Mutating a minibinder against aminodeoxychorismate/anthranilate synthase component II

The target is aminodeoxychorismate/anthranilate synthase component II from Flavobacteriales, or possibly one domain of it: MQQILLIDNFDSFTYNVKHYLTSLGAQVQVVRNNVEILNLSDYDKIVLSPGPGLPADAGRMMSLIREIGGEIPVLGICLGMQAISVHLGGEIFNQENVKHGVQESVSCGDSELFRGLPNEIEVGLYHSWAVKEHSNYSVTARSASGAIMAIENTEQKLYGVQFHPESIMTPNGMEILENFLRLR

We start from this 67-residue minibinder: QLTRAEKYMRRLGFSADQIKKFKEMIKNPDVDFEKPEDQQLLKKIGIPAAKAWIAYLAQLEEDSLNQ

Predicted structure:
């Protein structure tokens, strides 16, 4: 049974993520982003929740990503993806078109997160901030307008999605979470 | 016509009858699928316990989107 640390960035749906991971057979410990993690070796994988605001204002999340140091696979959801981008030297920006409660189609690229999925999937979006391309990570999914929807750096075991796999607007979200749990 | 949450429940394997009974069950604001009483209700409806929390959260999200 995998031990998953789920960092709660004070998001109203963090426990949706917990319940989805639990239904896939994981044991999930939820910890707020302002709590120090003493024993990273207790966990097989880490999930960073959505949340309000910017990565720099999300408690200890940025320092946690640094402390992990590429030793443990990390999935960042929405705010969590933005944190991964910033950690890798990328930039985030405020979009002119806020995506809040919107369903869009995205093209899935070559990633283990999308194993067994259709080339295009529907996803739920609840964000105003987006990430830019950067040489330290690959873009693994895009919307039809070209917006970045997933990134990864497999050498550092960092995976991010801009959309919400925990949303009813993301029908393949459970499969994406399952694929994350299957990463070695 | 099915709502987004009901479509999601169908993807989880719920029949139309199970969706109807489950939605009646979760009108109780104190529902807790860790409790034996609620687990027995799920068994009577024929809903897998592992899916109950996900189905509940799908309905809560639907309700939120309609506000």
């Amino acid at each position: 049974m995998q031990q998953i640390l789920l960092i709660d960035n004070f998001d109203s749906f963090t426990y949706n993520v917990k319940h989805y991971l639990t239904s896939l057979g994981a044991q999930v410990q939820v910890v707020r982003n302002n709590v120090e993690i003493l024993n990273l070796s207790d966990y097989d994988k880490i999930v960073l929740s959505p949340g309000p605001g910017l990565p720099a204002d999300a408690g200890r999340m940025m320092s946690l990503i640094r402390e992990i140091g590429g030793e443990i696979p990390v999935l960042g959801i929405c705010l969590g993806m933005q944190a991964i981008s910033v950690h890798l030297g990328g930039e985030i920006f405020n979009q002119e078109n806020v995506k809040h409660g919107v369903q869009e189609s995205v093209s899935c690229g070559d990633s283990e997160l999308f194993r067994g999925l259709p080339n295009e999937i529907e996803v739920g979006l609840y964000h105003s901030w987006a990430v830019k391309e950067h040489s330290n990570y690959s873009v693994t999914a895009r919307s039809a307008s070209g917006a970045i929807m997933a990134i990864e750096n497999t050498e550092q075991k960092l995976y991010g999605v801009q959309f919400h796999p925990e949303s009813i607007m993301t029908p393949n979200g459970m499969e994406i979470l399952e694929n994350f749990l299957r990463l070695r | 016509q099915l709502t987004r949450a009901e479509k999601y429940m169908r993807r989880l394997g719920f029949s139309a009858d199970q969706i109807k009974k489950f939605k009646e069950m979760i009108k109780n604001p104190d529902v807790d699928f860790e409790k034996p009483e609620d687990q027995q209700l799920l068994k009577k409806i024929g809903i897998p316990a592992a899916k109950a929390w996900i189905a509940y959260l799908a309905q809560l999200e639907e309700d939120s989107l309609n506000q």

Every structure and every effect on binding here is predicted by computation, and none has been measured at the bench.

Trial 1. We begin with E61N+L65V, in the binder's fourth helix. Glu61 hydrogen-bonds to the target's Tyr126, Ser167 and the backbone of Ile168, while Leu65 rests on target Met169. The pair is computed to be strongly unfavorable, so the starting design remains our best so far, the incumbent. The variant has no reliable placement on the target. Asparagine, shorter and uncharged, may be unable to reproduce glutamate's hydrogen bonds.

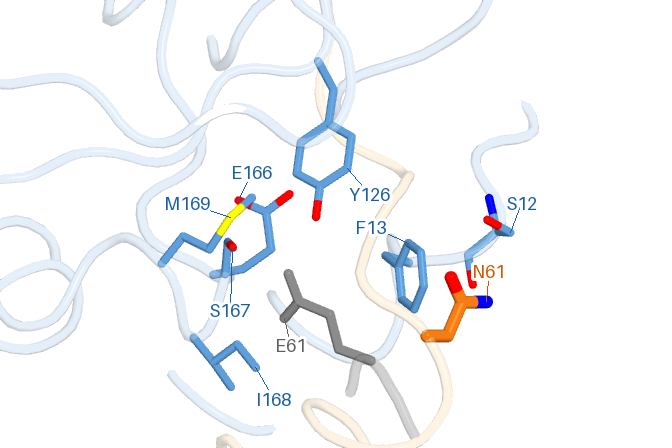
E61N laid onto the earlier design's pose near target Tyr126, Ser167 and Ile168, with the old side chain gray, the new one orange and target residues blue. In every panel, a dashed line is a polar contact in that particular model; a bond that most other predictions lack is treated as absent in the text.

Trial 2. Next comes Y8F+I54Y. Tyr8, in the binder's first helix, lies against target Ile168, and Ile54, in the fourth, meets target Tyr20. This combination is computed to be highly unfavorable, and its binding geometry is uncertain. A ring at position 54 could crowd the target, though the loss of Tyr8's hydroxyl could also matter.

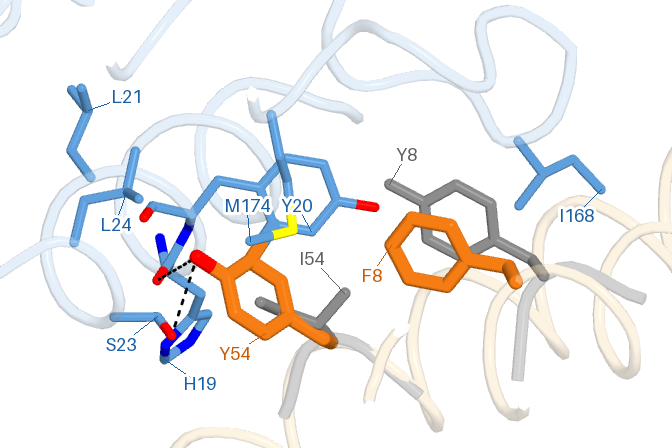
Y8F+I54Y, with target His19, Tyr20 and Ile168.

Trial 3. I54F+E62V changes that same neighbor of target Tyr20, along with binder Glu62, which only grazes target Ile168. Against the incumbent, the result is computed to be very unfavorable. No dependable complex emerges, but we might suspect that position 54 suits a branched aliphatic side chain better than an aromatic one.

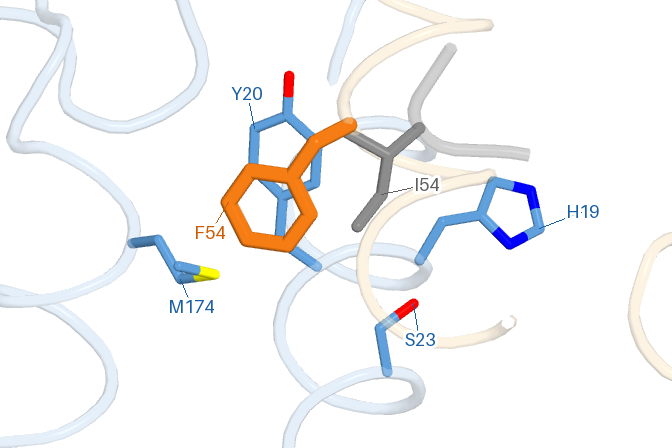
I54F beside target His19, Tyr20 and Ser23.

Trial 4. In E62V+L65A, the binder gives up the glutamate at the edge of target Ile168 and the leucine on target Met169. The change is computed to be unfavorable, with no trustworthy pose. Alanine probably covers less of the methionine than leucine does, although we cannot separate its effect from the valine's.

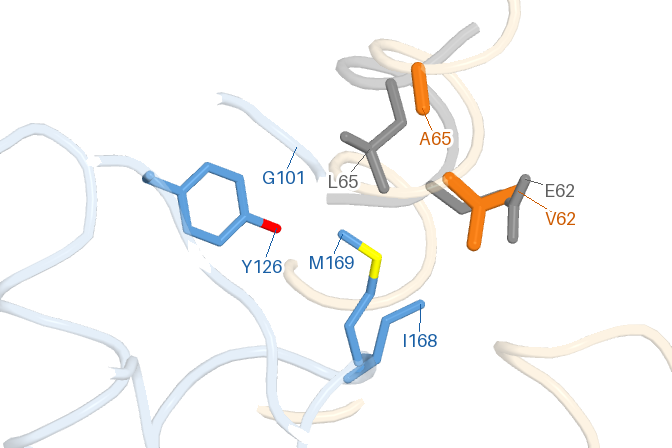
E62V+L65A, with target Gly101, Ile168 and Met169.

Trial 5. Now consider A58Y+E61H. Binder Ala58 just brushes target Ile168, and Glu61 makes the hydrogen bonds around target Ser167. These mutations are computed to be unfavorable by a wide margin, and the binder's position is unresolved. Tyrosine may need more room than the site offers, and histidine is a poor imitation of a carboxylate.

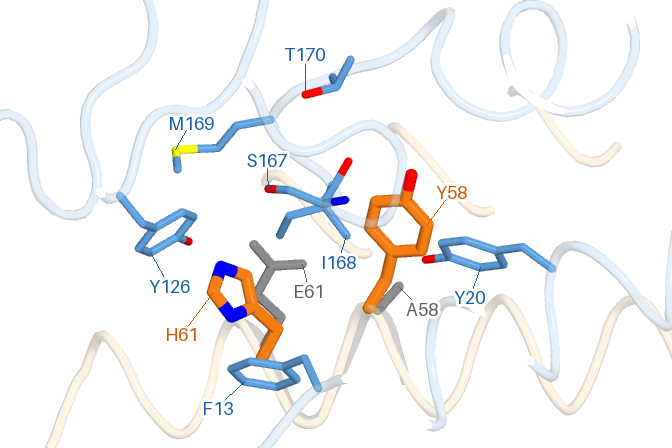
A58Y+E61H laid onto the earlier design's pose, near target Tyr126, Ser167 and Ile168.

Trial 6. R11F+W53H alters binder Arg11, which lies against target Pro171 and hydrogen-bonds to its backbone, and binder Trp53, which leans on target His19. The variant is computed to be unfavorable and cannot be placed with confidence. Phenylalanine's side chain cannot donate a hydrogen bond, and histidine offers less surface than tryptophan; either might contribute.

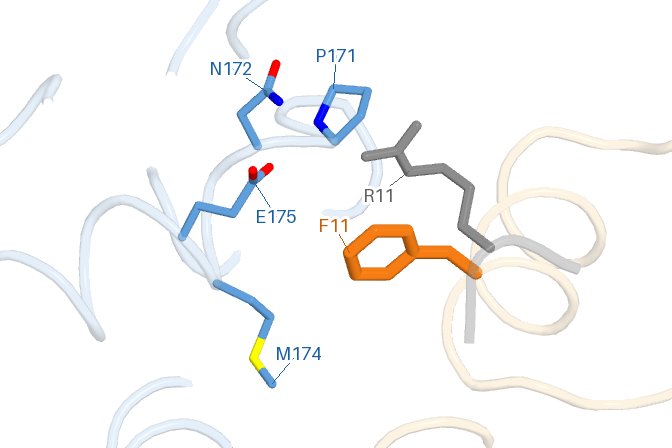
R11F near target Pro171, Asn172 and Met174.

Trial 7. With Y8V+I54W we return to the binder residues that touch target Ile168 and Tyr20, respectively. Together they are computed to be unfavorable. The new contacts are uncertain, but valine may leave a gap at position 8 while tryptophan overfills position 54.

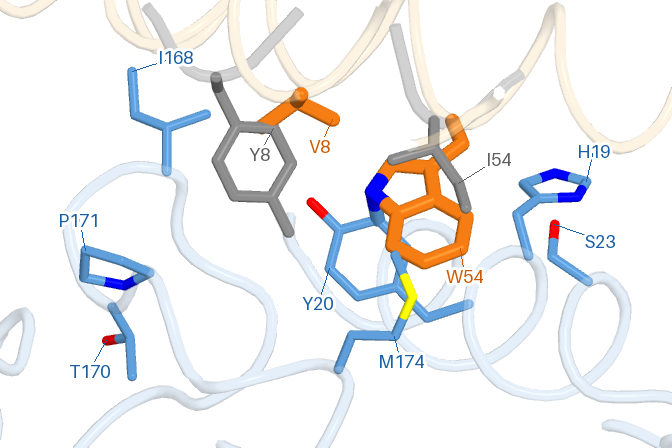
Y8V+I54W, with target His19, Tyr20 and Ile168.

Trial 8. R11N+E61H replaces the arginine that reaches the backbone of target Pro171 and the glutamate that reaches target Tyr126, Ser167 and Ile168. The exchange is computed to be strongly unfavorable, without a convincing pose. Both newcomers are polar, which suggests that length, charge or geometry matters beyond polarity alone.

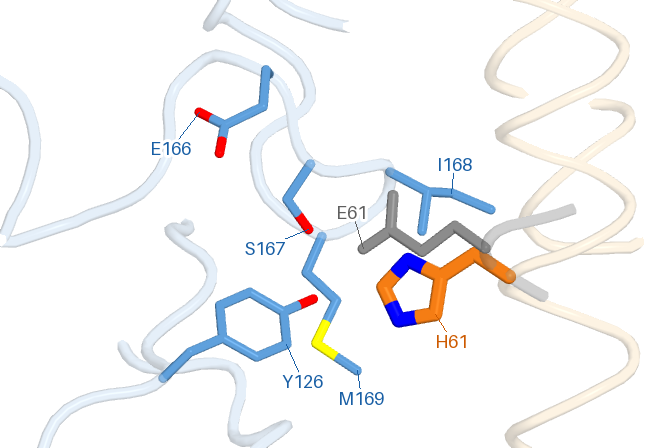
E61H among target Tyr126, Ser167 and Ile168.

Trial 9. Take R11F+A58Y+L65I. In the incumbent, Arg11 contacts target Pro171, Ala58 skims target Ile168, and Leu65 covers target Met169. What results is computed to be very unfavorable, and no clear arrangement is predicted. Crowding by binder Tyr58 is again plausible, but no single mutation can be blamed.

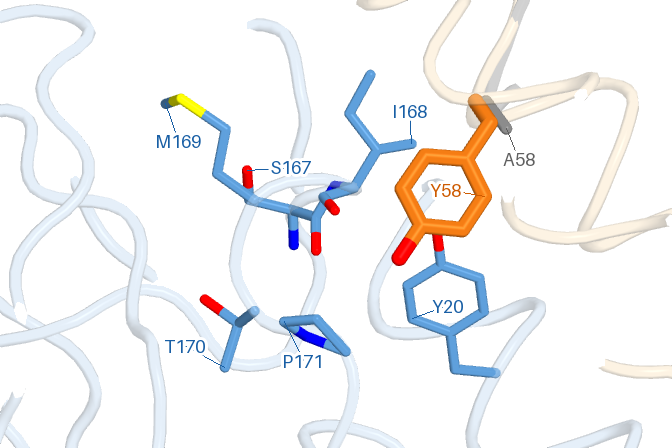
A58Y laid onto the earlier design's pose, with target Tyr20, Ile168 and Pro171.

Trial 10. A5Y+Y8S+E61F surrounds target Ile168, which binder Ala5 touches lightly, Tyr8 rests against, and Glu61 holds by the backbone. The set is computed to be highly unfavorable. We have no secure pose to inspect, but a likely cost is that phenylalanine cannot make glutamate's side-chain hydrogen bonds.

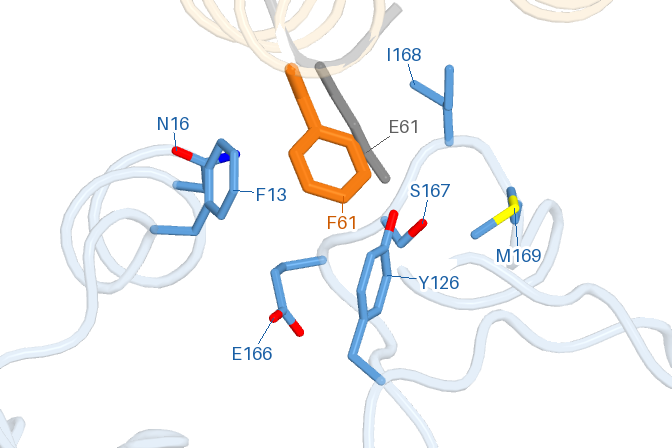
E61F laid onto the earlier design's pose, near target Phe13, Tyr126 and Ser167.

Trial 11. A58P+L65M changes the binder's alanine at the fringe of target Ile168 and its leucine against target Met169. By a large margin, this is computed to be unfavorable, and the placement is unreliable. Proline lacks the backbone hydrogen that a helix needs, so it may distort the fourth helix, whatever the new methionine does.

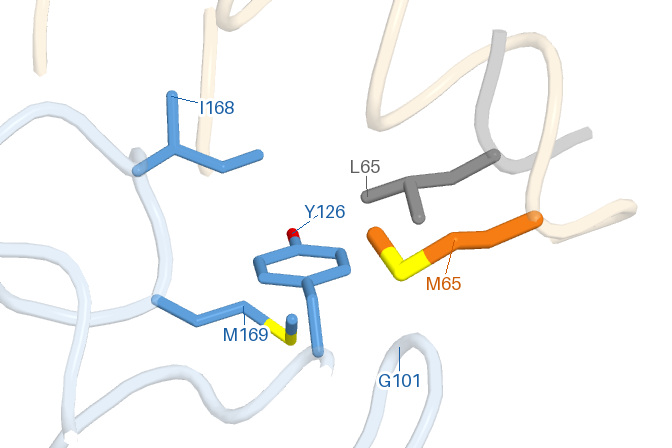
L65M with target Gly101, Tyr126 and Met169.

Trial 12. In A5V+L57M+E61N, binder Leu57, which sits on target Asn16 and His19, changes along with Ala5 near target Ile168 and the hydrogen-bonding Glu61. The trio is computed to be strongly unfavorable, with no well-defined complex. Because E61N also appears in trial 1, it is a reasonable suspect, and we learn little about position 57 itself.

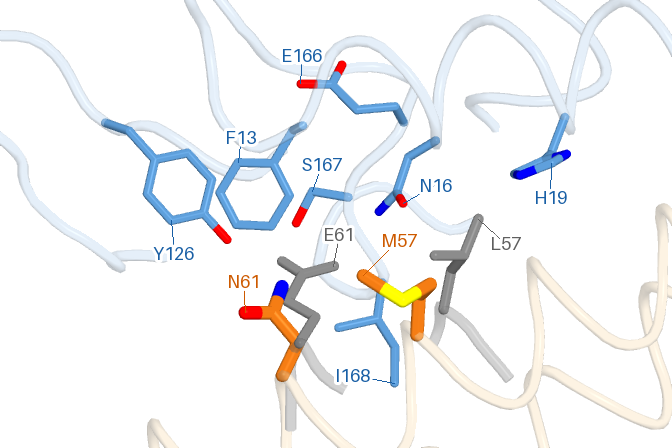
L57M+E61N, with target Asn16, His19, Tyr126 and Ser167.

Trial 13. Next is A50E+L57Y. Binder Ala50 scarcely reaches target Ser23, and Leu57 lies on target Asn16 and His19. The pair is computed to be strongly favorable, and both mutations enter the new incumbent. Tyr57 keeps leucine's partners and adds target Phe13 and Tyr15, while binder Leu60 also gains contact with Phe13. Glu50 finds no steady partner. The likeliest explanation is that the broad tyrosine ring covers more of this aromatic patch, although L57Y is not tested alone.

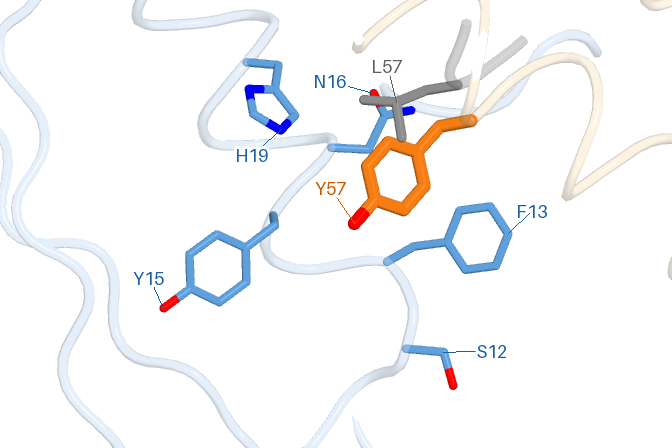
L57Y among target Phe13, Tyr15, Asn16 and His19.

Trial 14. We apply W53L+I54S to this incumbent, where Trp53 touches target His19 and Ile54 spans target His19 and Tyr20. The outcome is computed to be very unfavorable. Leu53 still meets His19, and Ser54 hydrogen-bonds to it but no longer lies against Tyr20. Elsewhere, binder Arg11 loses target Pro171, and binder Tyr57 loses target Phe13. It seems that new hydrogen bonding cannot repay the lost nonpolar packing, perhaps because the smaller side chains let the binder shift.

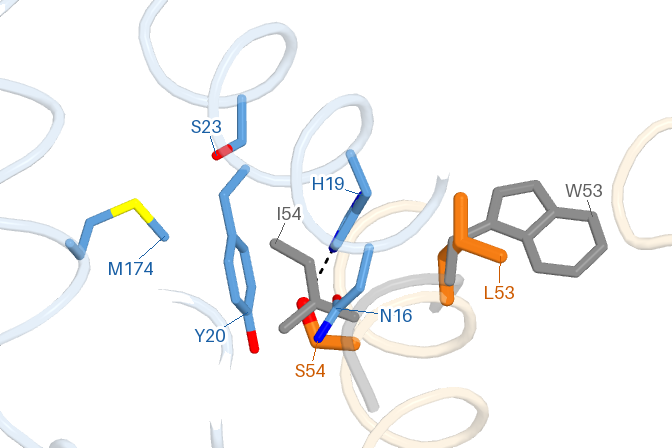
W53L+I54S beside target His19 and Tyr20.

Trial 15. Now we try Y8F+E61F+E62I. In the incumbent, Tyr8 hydrogen-bonds to target Tyr20 and packs against it and Ile168. Glu61 has its usual polar partners and touches target Phe13, and Glu62 grazes Ile168. These mutations are computed to be highly unfavorable. All the new side chains contact Ile168, and Phe61 also meets target Tyr126 and Met169, but the hydrogen bonds from positions 8 and 61 vanish. Binder Tyr57 and Leu60 leave Phe13, and Leu65 leaves target Gly101. Added packing, including binder Glu50 on target Thr22 and binder Ala58 on Ile168, apparently cannot replace the polar anchoring.

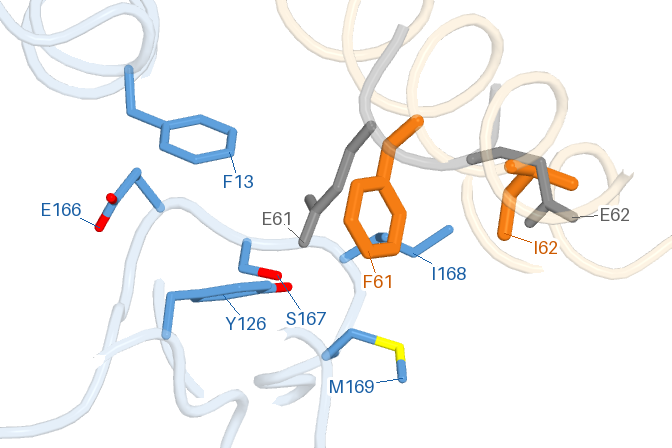
E61F+E62I, with target Tyr126, Ile168 and Met169.

Trial 16. R11Q+I54V shortens the arginine bonded to the backbone of target Pro171 and the isoleucine on target His19 and Tyr20. Relative to the incumbent, it is computed to be strongly unfavorable. Val54 keeps both partners, Gln11 hardly reaches Pro171, and binder Leu60 loses target Phe13. A looser fit may be responsible, but these modest contact changes do not fully explain so large an effect.

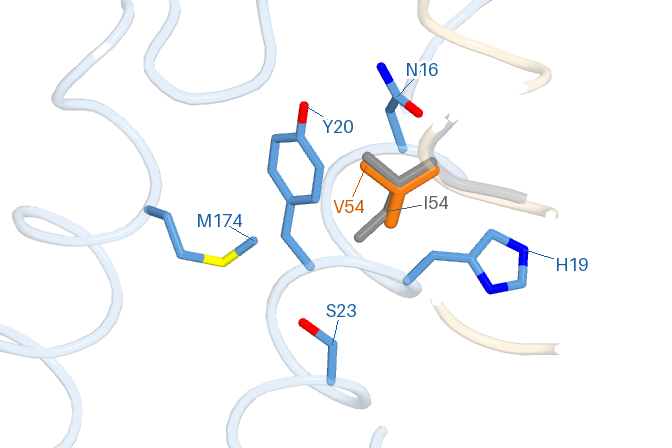
I54V near target His19, Tyr20 and Met174.

Trial 17. Y8Q+S15N+S64R changes binder Tyr8, with its hydrogen bond to target Tyr20 and its packing on Tyr20 and Ile168. Binder Ser15, in a loop, and Ser64, in the fourth helix, have no persistent target contacts. The combination is computed to be highly favorable and becomes the incumbent. Gln8 keeps the hydrogen bond without the ring's packing, Asn15 has no steady partner, and Arg64 just brushes target Ser12 and Phe13. Binder Arg4 gains a hydrogen bond to target Gln103, while Arg11 loses its bond to target Pro171. A slimmer residue at position 8 may let the first helix settle differently, but the credit belongs to the mutations as a group.

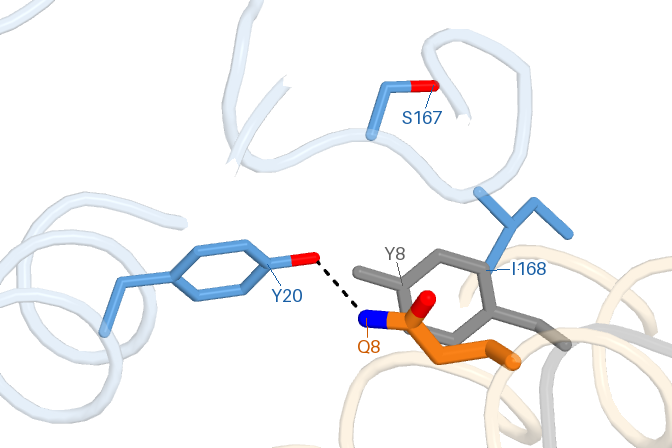
Y8Q with target Tyr20, Ser167 and Ile168.

The best design overall carries Y8Q+S15N+A50E+L57Y+S64R and is computed to be far more favorable than the start, with a confidently predicted interface: QLTRAEKQMRRLGFNADQIKKFKEMIKNPDVDFEKPEDQQLLKKIGIPAEKAWIAYYAQLEEDRLNQ

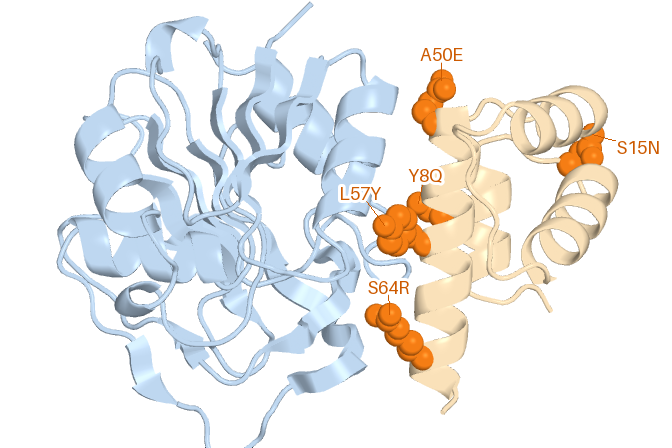
The whole final complex, with the target pale blue, the binder pale orange and the side chains that differ from the start as orange spheres.

So what does this target want? The predictions favor a glutamate at binder position 61, hydrogen-bonded to target Tyr126, Ser167 and the backbone of Ile168. Along the same helix, they favor a tyrosine at 57 across target Phe13, Asn16 and His19, with binder Leu60 also on Phe13. Nonpolar side chains complete that face: binder Trp53 on target His19, Ile54 on target His19 and Tyr20, and Leu65 on target Gly101 and Met169.

On the binder's first helix, the predictions favor long polar side chains. Position 8 appears to need a hydrogen bond to target Tyr20 more than it needs a ring. Arg4 reaches target Gln103 while lying on Ile168 and Met169, and Arg11 rests on target Pro171, where its hydrogen bond seems dispensable.

The predictions disfavor variants that replace Glu61, make position 54 aromatic or smaller, put tyrosine or proline at 58, or give up contact with target Phe13. Variants replacing Arg11, Trp53, Glu62 or Leu65 also fare poorly. Since every trial combines mutations, each of these preferences for a single position remains an inference.